Designing an antibody Fv against a DUF7768 domain-containing protein

Our target is a DUF7768 domain-containing protein from Bacillota: MKLVYVCSPYKGDVEYNTSKAQGYCRFVCNQGDLPFAPHLHNTQFLDDSVKEEREDGKFLGLQMLSRSDELWAFGGKISEGMMTEIDAAKGLGIPIMFYSDRCERRGE

Here is the starting Fv, with its heavy chain (HC) and light chain (LC) each numbered sequentially: VH: QVQLQESGPGLVKPSQTLSLTCSFSGFSFSTSGTRIGWIRQPSGKGLEWLAHISGGGSTSYNPSLKSRLTISKDTSKNQVSLKITSVTAADTAVYFCARMGRLRKAFDSWGQGTLVTVSS VL: DIQMTQSTSSLSASVGDRVTITCRASQSVDRNLNWYQQKPGKAVKLLIYWAFTRASGVPSRFSGSGSGTDYTLTISSLQQEDFATYFCQQNYNDVLTFGQGTKLEIK

Co-folded model of the target and the binder:
Amino acid sequence: MKLVYVCSPYKGDVEYNTSKAQGYCRFVCNQGDLPFAPHLHNTQFLDDSVKEEREDGKFLGLQMLSRSDELWAFGGKISEGMMTEIDAAKGLGIPIMFYSDRCERRGE
Amino acid sequence: QVQLQESGPGLVKPSQTLSLTCSFSGFSFSTSGTRIGWIRQPSGKGLEWLAHISGGGSTSYNPSLKSRLTISKDTSKNQVSLKITSVTAADTAVYFCARMGRLRKAFDSWGQGTLVTVSS
Amino acid sequence: DIQMTQSTSSLSASVGDRVTITCRASQSVDRNLNWYQQKPGKAVKLLIYWAFTRASGVPSRFSGSGSGTDYTLTISSLQQEDFATYFCQQNYNDVLTFGQGTKLEIK
């Protein structure tokens, strides 16, 4: 069982993006792996609209990423926040898998 | 915009107490866990951390200097102060205050520094 | 205390050069390692935290790497504004310590 860091959009349409991240986590479970979506977790106790708390959430996410087996990036558009996580995964040597917003494997 | 500014006496005689004040703006200090720290740099030398204090009043001191240091805050004035007792020529330095976030624990915003000279 | 050593105190380079500055800790700091830039007359600037994460607004030519006891700061293509003194600093424990600094000078 792999620990999978679920990388997906949050900012913008938060309600929609949260619902999509839940679906991405269910997809990871259906593959037999353990999902972690930082913005499903951190927003339970940090206010993303407060600049310092948004930065805290990013840092907490990076700490979890460093402990993850893989990063799975979902959606066609890579947001700025997603790019930060993808760059961190590259620096950490963590494999990156790309998926569409319908959970279809992509090349990048 | 985050801003920090040091103020101090400029010149202090040996054996006296050096008092420094950091005035800051542009961020929440009180209950956020954010810290203000003091770092000094003697001429032509490296940086030495002295102390930091959180908005909640939790303090930490450089152990080699702890007996001479007191850090305190005045939250209503957005100020943090440092006192160094029994100064000598070795305390001549540029003194900086800087903000440290609660999780990253890095000094992400610094003042411009203030020179303090200990001389007879 | 964890001692931080920057073995090179001064380094000469030309605009466009790739520059690497090293920092060694007396024990593992587990990527709890920050890099700062200091220029005369300017506030000290955070460049890198947690060994390789760029602080906001820091140009992509700056990168950090390393683990355990050995860390590096790399400037991929040196610019005129990058001539400065660079310090590493550990925040692994409650006693914060800095390296001695590496002064990067124009050749």

Every structure and outcome that follows is a prediction from a structural model, and none has been checked by experiment.

We begin with two mutations, HC S28T and LC F52L. When they are modeled, the complex with the target is stabilized. HC S28, in CDR-H1, only grazes target E52, and the threonine makes no lasting contact. In CDR-L2, LC F52 rests against target L92, while the leucine reaches both G91 and L92. LC R31 and LC W50 now meet target L92 as well. A smaller hydrophobic side chain may let the light chain settle closer to this helix, though we cannot separate the two mutations. Both go into the working design.

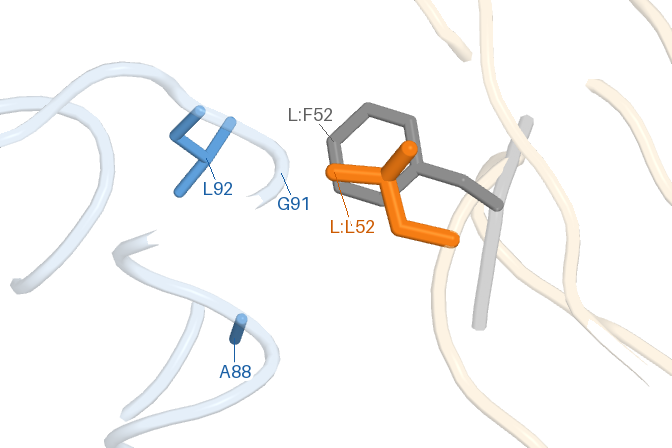
LC F52L beside target A88, G91 and L92, with the old side chain in gray, the new one in orange and the target's residues in blue. Here and below, any dashes link polar atoms that lie close in one sampled model; the text counts only contacts that most of the models share.

Next comes HC L103F, in CDR-H3. This variant is thought to leave the binder about as able to bind the target as before. Leucine and phenylalanine both lie against target D56, F59 and L60. This largely hydrophobic patch seems to accept either, and the larger ring finds no new partner. We keep the leucine.

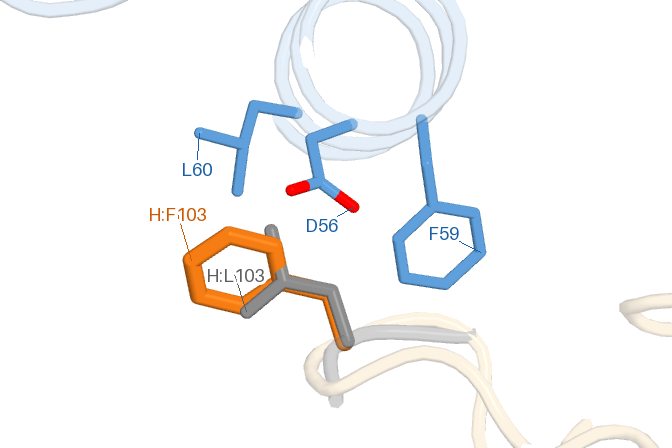
HC L103F beside target D56, F59 and L60.

Now take HC R102I with LC Y49R. Against the target, this variant is predicted to perform far worse than the working design. HC R102, in CDR-H3, forms a salt bridge with target D56, and LC Y49, a framework residue, leans on target F59. The variant cannot be placed reliably on the target, so we reason from what it gives up. Isoleucine has no charge to offer the aspartate, and arginine replaces an aromatic ring next to a hydrophobic one. Either could be costly.

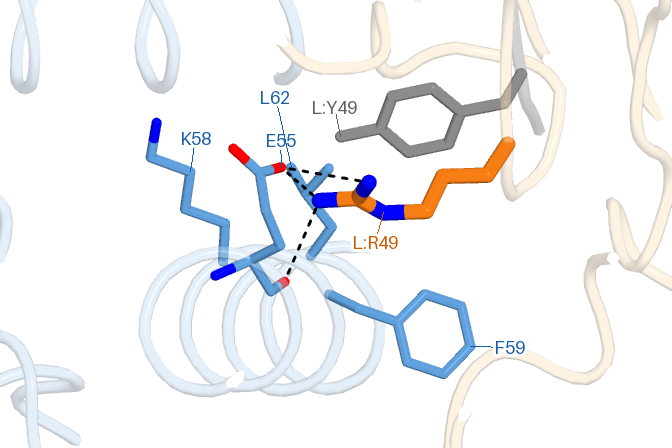
LC Y49R with target E55, K58, F59 and L62.

The following step pairs LC R31S with LC Y49P. Engagement with the target likely fades sharply. In the working design, LC R31 in CDR-L1 touches target L92 and LC Y49 touches target F59, but the variant's contacts are uncertain. Serine may be too short to reach, while proline removes the ring and could distort the backbone leading into CDR-L2. We take neither forward.

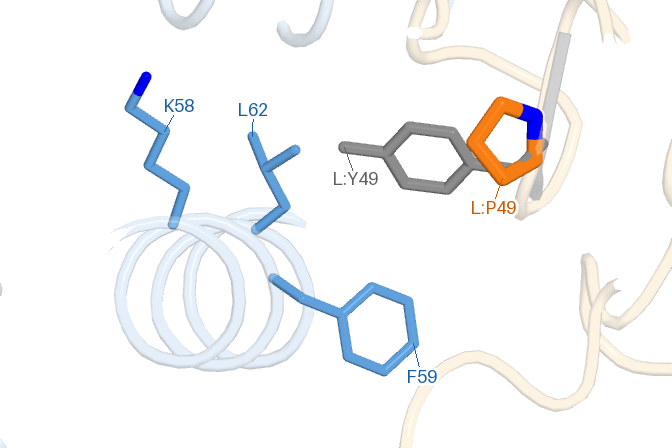
LC Y49P with target K58, F59 and L62.

If we make LC Y49V and LC W50L, the binder is expected to bind the target worse. LC W50, in CDR-L2, spreads across target F59, L62, Q63, S66 and L92, and LC Y49 joins it at F59. No dependable binding arrangement emerges for the variant. Both replacements are hydrophobic, which suggests that greasiness alone cannot stand in for this pair of broad rings.

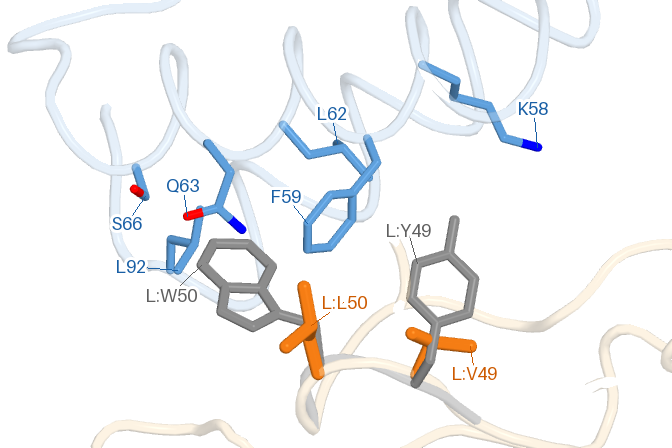
LC W50L and LC Y49V, laid onto the earlier design's pose, with target K58, F59, L62, Q63, S66 and L92.

We turn to HC R104S, in CDR-H3. When it is modeled, the complex is destabilized. The arginine lies against target F59, and we cannot say with confidence where the serine ends up. With the loop as it stands, shortening this side chain may remove contact surface that nothing else makes up for. The working design is unchanged.

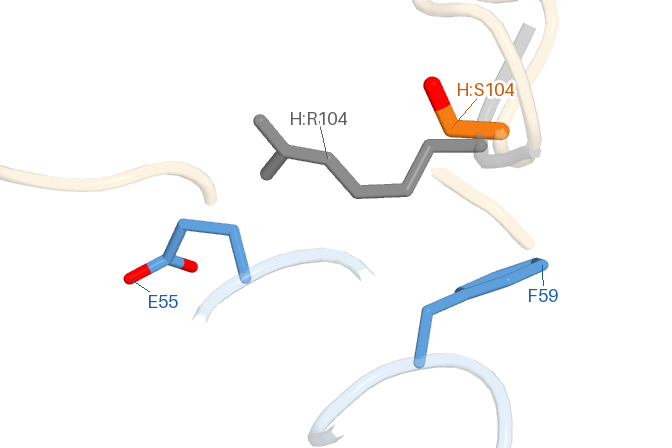
HC R104S near target E55 and F59.

What about LC W50Y? This variant is thought to leave the binder much less able to bind the target. The tryptophan's contacts, from target F59 across to L92, give way to an ill-defined interface. Because the mutation comes alone, we can assign the loss to this position. Tyrosine is aromatic too, but its single ring probably cannot cover the span of tryptophan's two fused rings.

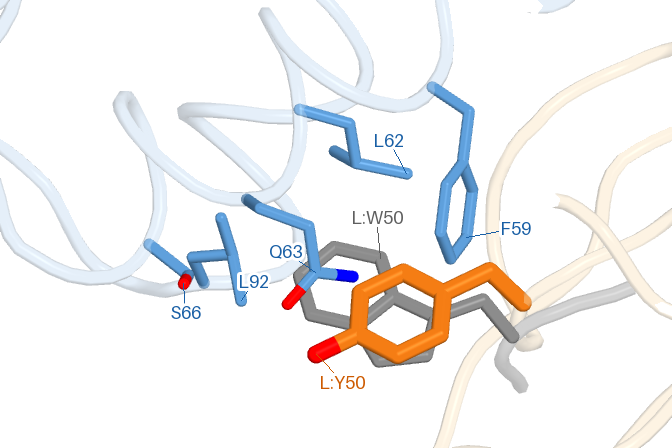
LC W50Y with target F59, L62, Q63, S66 and L92.

Over in CDR-H2, we try HC S58D. The variant is predicted to perform about on par with the working design. Neither serine nor aspartate holds a contact with the target, so the added charge presumably has little to act on. The serine stays.

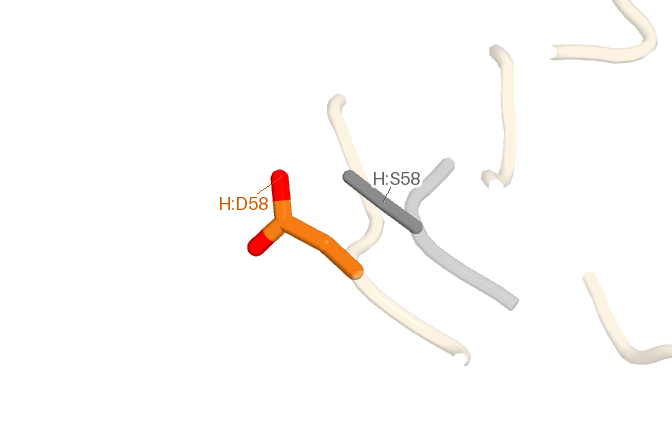
HC S58D, with no target residue close enough to be drawn.

Now we combine HC R104I and LC W50F. Engagement with the target likely falls off steeply. Both original residues touch target F59, with the tryptophan extending well beyond it, and the variant finds no convincing placement. The result fits the idea that one ring is too small at LC position 50, although the branched isoleucine in CDR-H3 may share the blame.

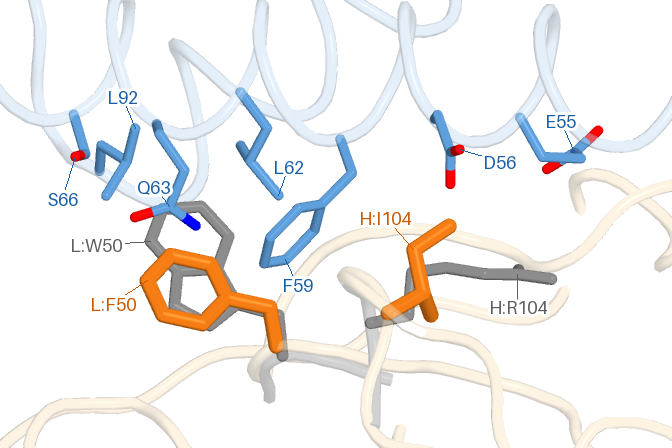
LC W50F and HC R104I with target E55, D56, F59, L62, Q63, S66 and L92.

If HC R102Y and LC Y49F are made, the binder is predicted to bind worse. The new contacts are unclear, but tyrosine cannot reproduce the salt bridge from HC R102 to target D56. At LC position 49, phenylalanine retains a ring for target F59 and drops the hydroxyl. The missing charge, the missing hydroxyl or both could matter, and we keep the original residues.

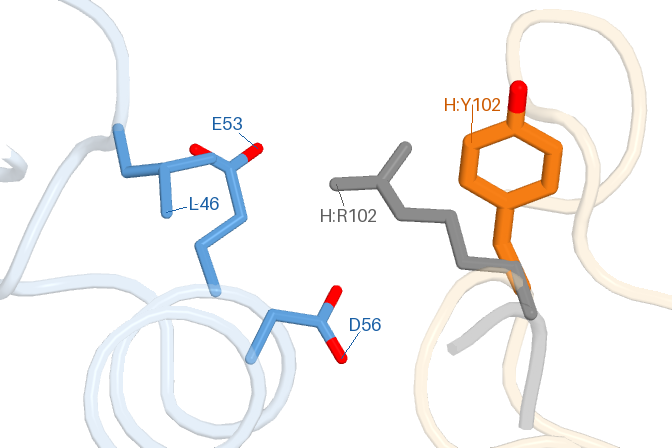
HC R102Y near target L46, E53 and D56.

The next mutation is LC T53A, in CDR-L2. When it is modeled, the complex is stabilized. The threonine sits against target L62, whereas the alanine only brushes target L62 and T84. Meanwhile, LC Y49 picks up target L62, and the backbone of LC G57 gains a hydrogen bond to target E80. Trimming one side chain may give its neighbors room to fit better. LC T53A joins the working design.

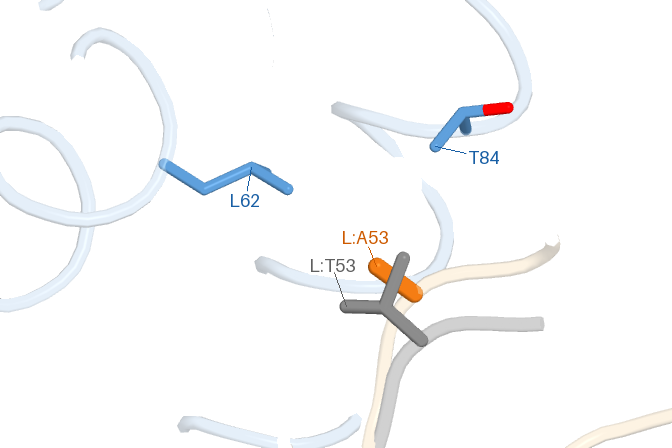
LC T53A beside target L62 and T84.

From there we try HC L103V with LC W50M. This variant is thought to leave the binder far less able to bind the target. The leucine covers target D56, F59 and L60, the tryptophan also meets F59 within its wider patch, and neither replacement can be located with confidence. Valine has less reach and methionine lacks a flat, rigid face, so the hold around target F59 may weaken from both chains. We discard the pair.

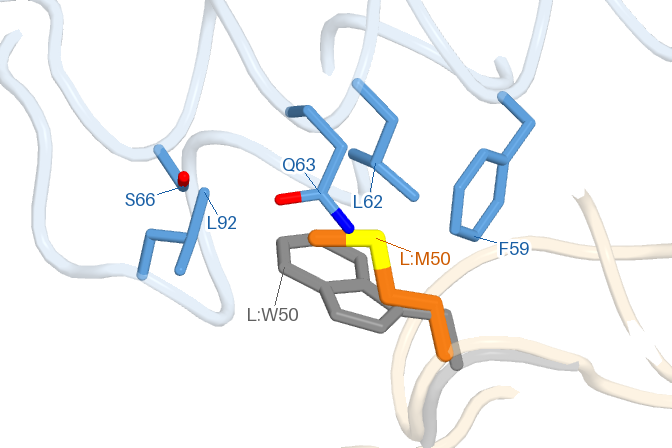
LC W50M with target F59, L62, Q63, S66 and L92.

Consider HC T31R together with LC A55L. Against the target, this variant is computed to perform better than the working design. HC position 31, in CDR-H1, has no stable contact before or after. LC A55, in CDR-L2, has none either, but the longer leucine reaches target E55, plausibly along the glutamate's nonpolar stem.

The surroundings shift too. LC Y49 lets go of target L62 and now touches and hydrogen bonds to target E55. HC R104 moves its salt bridge from target E55 to D56, and HC T34 loses its hydrogen bond to target E52. A closer fit around E55 may outweigh those losses, though neither mutation is tested alone. We carry both forward.

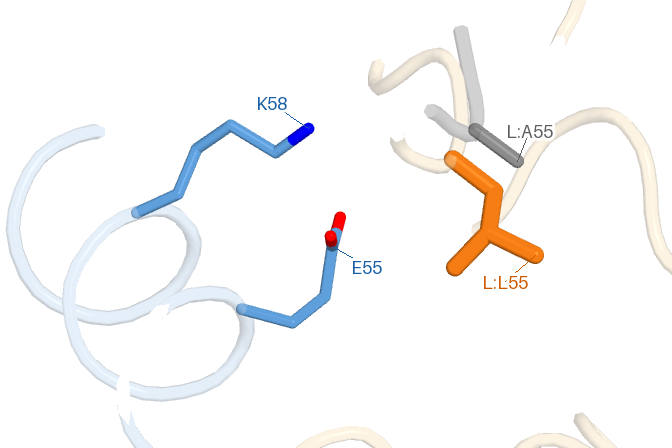
LC A55L beside target E55 and K58.

Back in CDR-H3, we make HC G101L and HC R104S. Engagement with the target likely intensifies. The glycine hardly reaches target E52, while the leucine settles against both E52 and E55. The serine keeps the contact with target F59 but gives up the arginine's contact with E55 and its salt bridge to D56. Elsewhere, HC R102 adds a salt bridge to target E53, and LC Y49 adds a hydrogen bond to the backbone of target E55.

Recall that HC R104S alone is unfavorable in an earlier design. Here the leucines at HC 101 and LC 55 may supply the surface that the arginine would otherwise provide. We cannot tell whether the serine helps or is merely tolerated. Both mutations enter the working design.

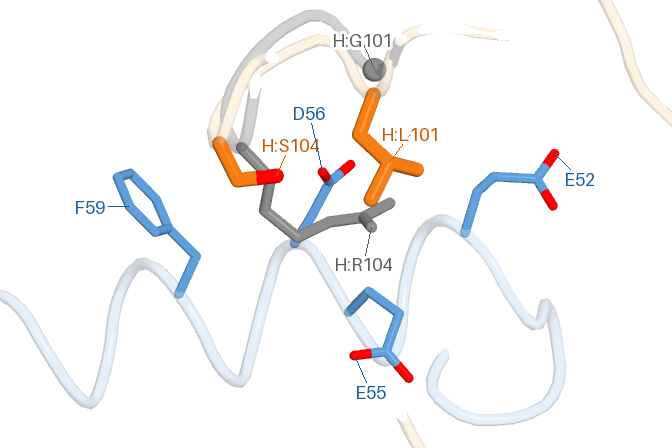
HC R104S and HC G101L with target E52, E55, D56 and F59.

In CDR-L2, we now pair LC R54T with LC S56D. With these mutations, the binder is expected to bind worse. The threonine keeps a backbone hydrogen bond to target K58 but loses the arginine's salt bridge to target D87. LC S56 hydrogen bonds to target R54, E55 and K58. The aspartate forms salt bridges with target R54 and K58 and retains a backbone hydrogen bond to target E55, but it also brings a negative charge close to that glutamate. Repulsion and the lost bridge may together outweigh the new charge pairs, and we keep neither mutation.

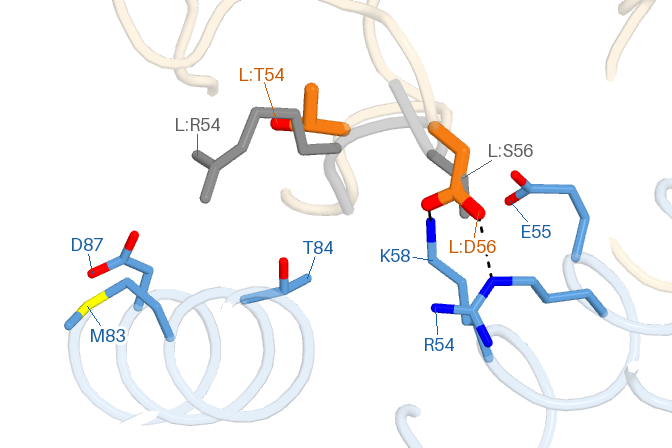
LC S56D and LC R54T with target R54, E55, K58, M83, T84 and D87.

The best design overall therefore carries HC S28T, T31R, G101L and R104S, along with LC F52L, T53A and A55L. It is predicted to bind far better than the starting design, with moderate confidence in the modeled interface.

Here is its sequence: VH: QVQLQESGPGLVKPSQTLSLTCSFSGFTFSRSGTRIGWIRQPSGKGLEWLAHISGGGSTSYNPSLKSRLTISKDTSKNQVSLKITSVTAADTAVYFCARMLRLSKAFDSWGQGTLVTVSS VL: DIQMTQSTSSLSASVGDRVTITCRASQSVDRNLNWYQQKPGKAVKLLIYWALARLSGVPSRFSGSGSGTDYTLTISSLQQEDFATYFCQQNYNDVLTFGQGTKLEIK

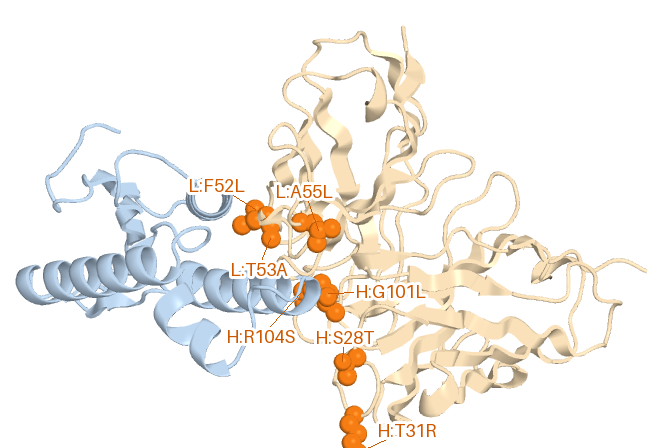
The whole final complex, with the target in pale blue, the binder in pale orange and the side chains that differ from the start as orange spheres.

So what does this target want? The predictions favor a binder that surrounds target F59 and its helical neighbors with tryptophan at LC 50, tyrosine at LC 49, and leucine or phenylalanine at HC 103. For the acidic stretch, they favor arginines, with HC R99 pairing with target E52 and HC R102 with target E53 and D56, alongside leucines at HC 101 and LC 55 that meet target E55. Elsewhere in CDR-L2, the favored design has LC L52 against target A88, G91 and L92, a small alanine at LC 53, LC R54 paired with target D87, and a neutral, hydrogen-bonding serine at LC 56. Many of these preferences rest on paired mutations or on contacts alone.

The clearest thing the predictions argue against is shrinking LC W50, even to another aromatic. They also disfavor the variants that replace LC Y49, remove the charge of HC R102, or give up LC R54 while placing an acid beside target E55. At HC 104, they accept serine only in the design where nearby leucines add contact of their own.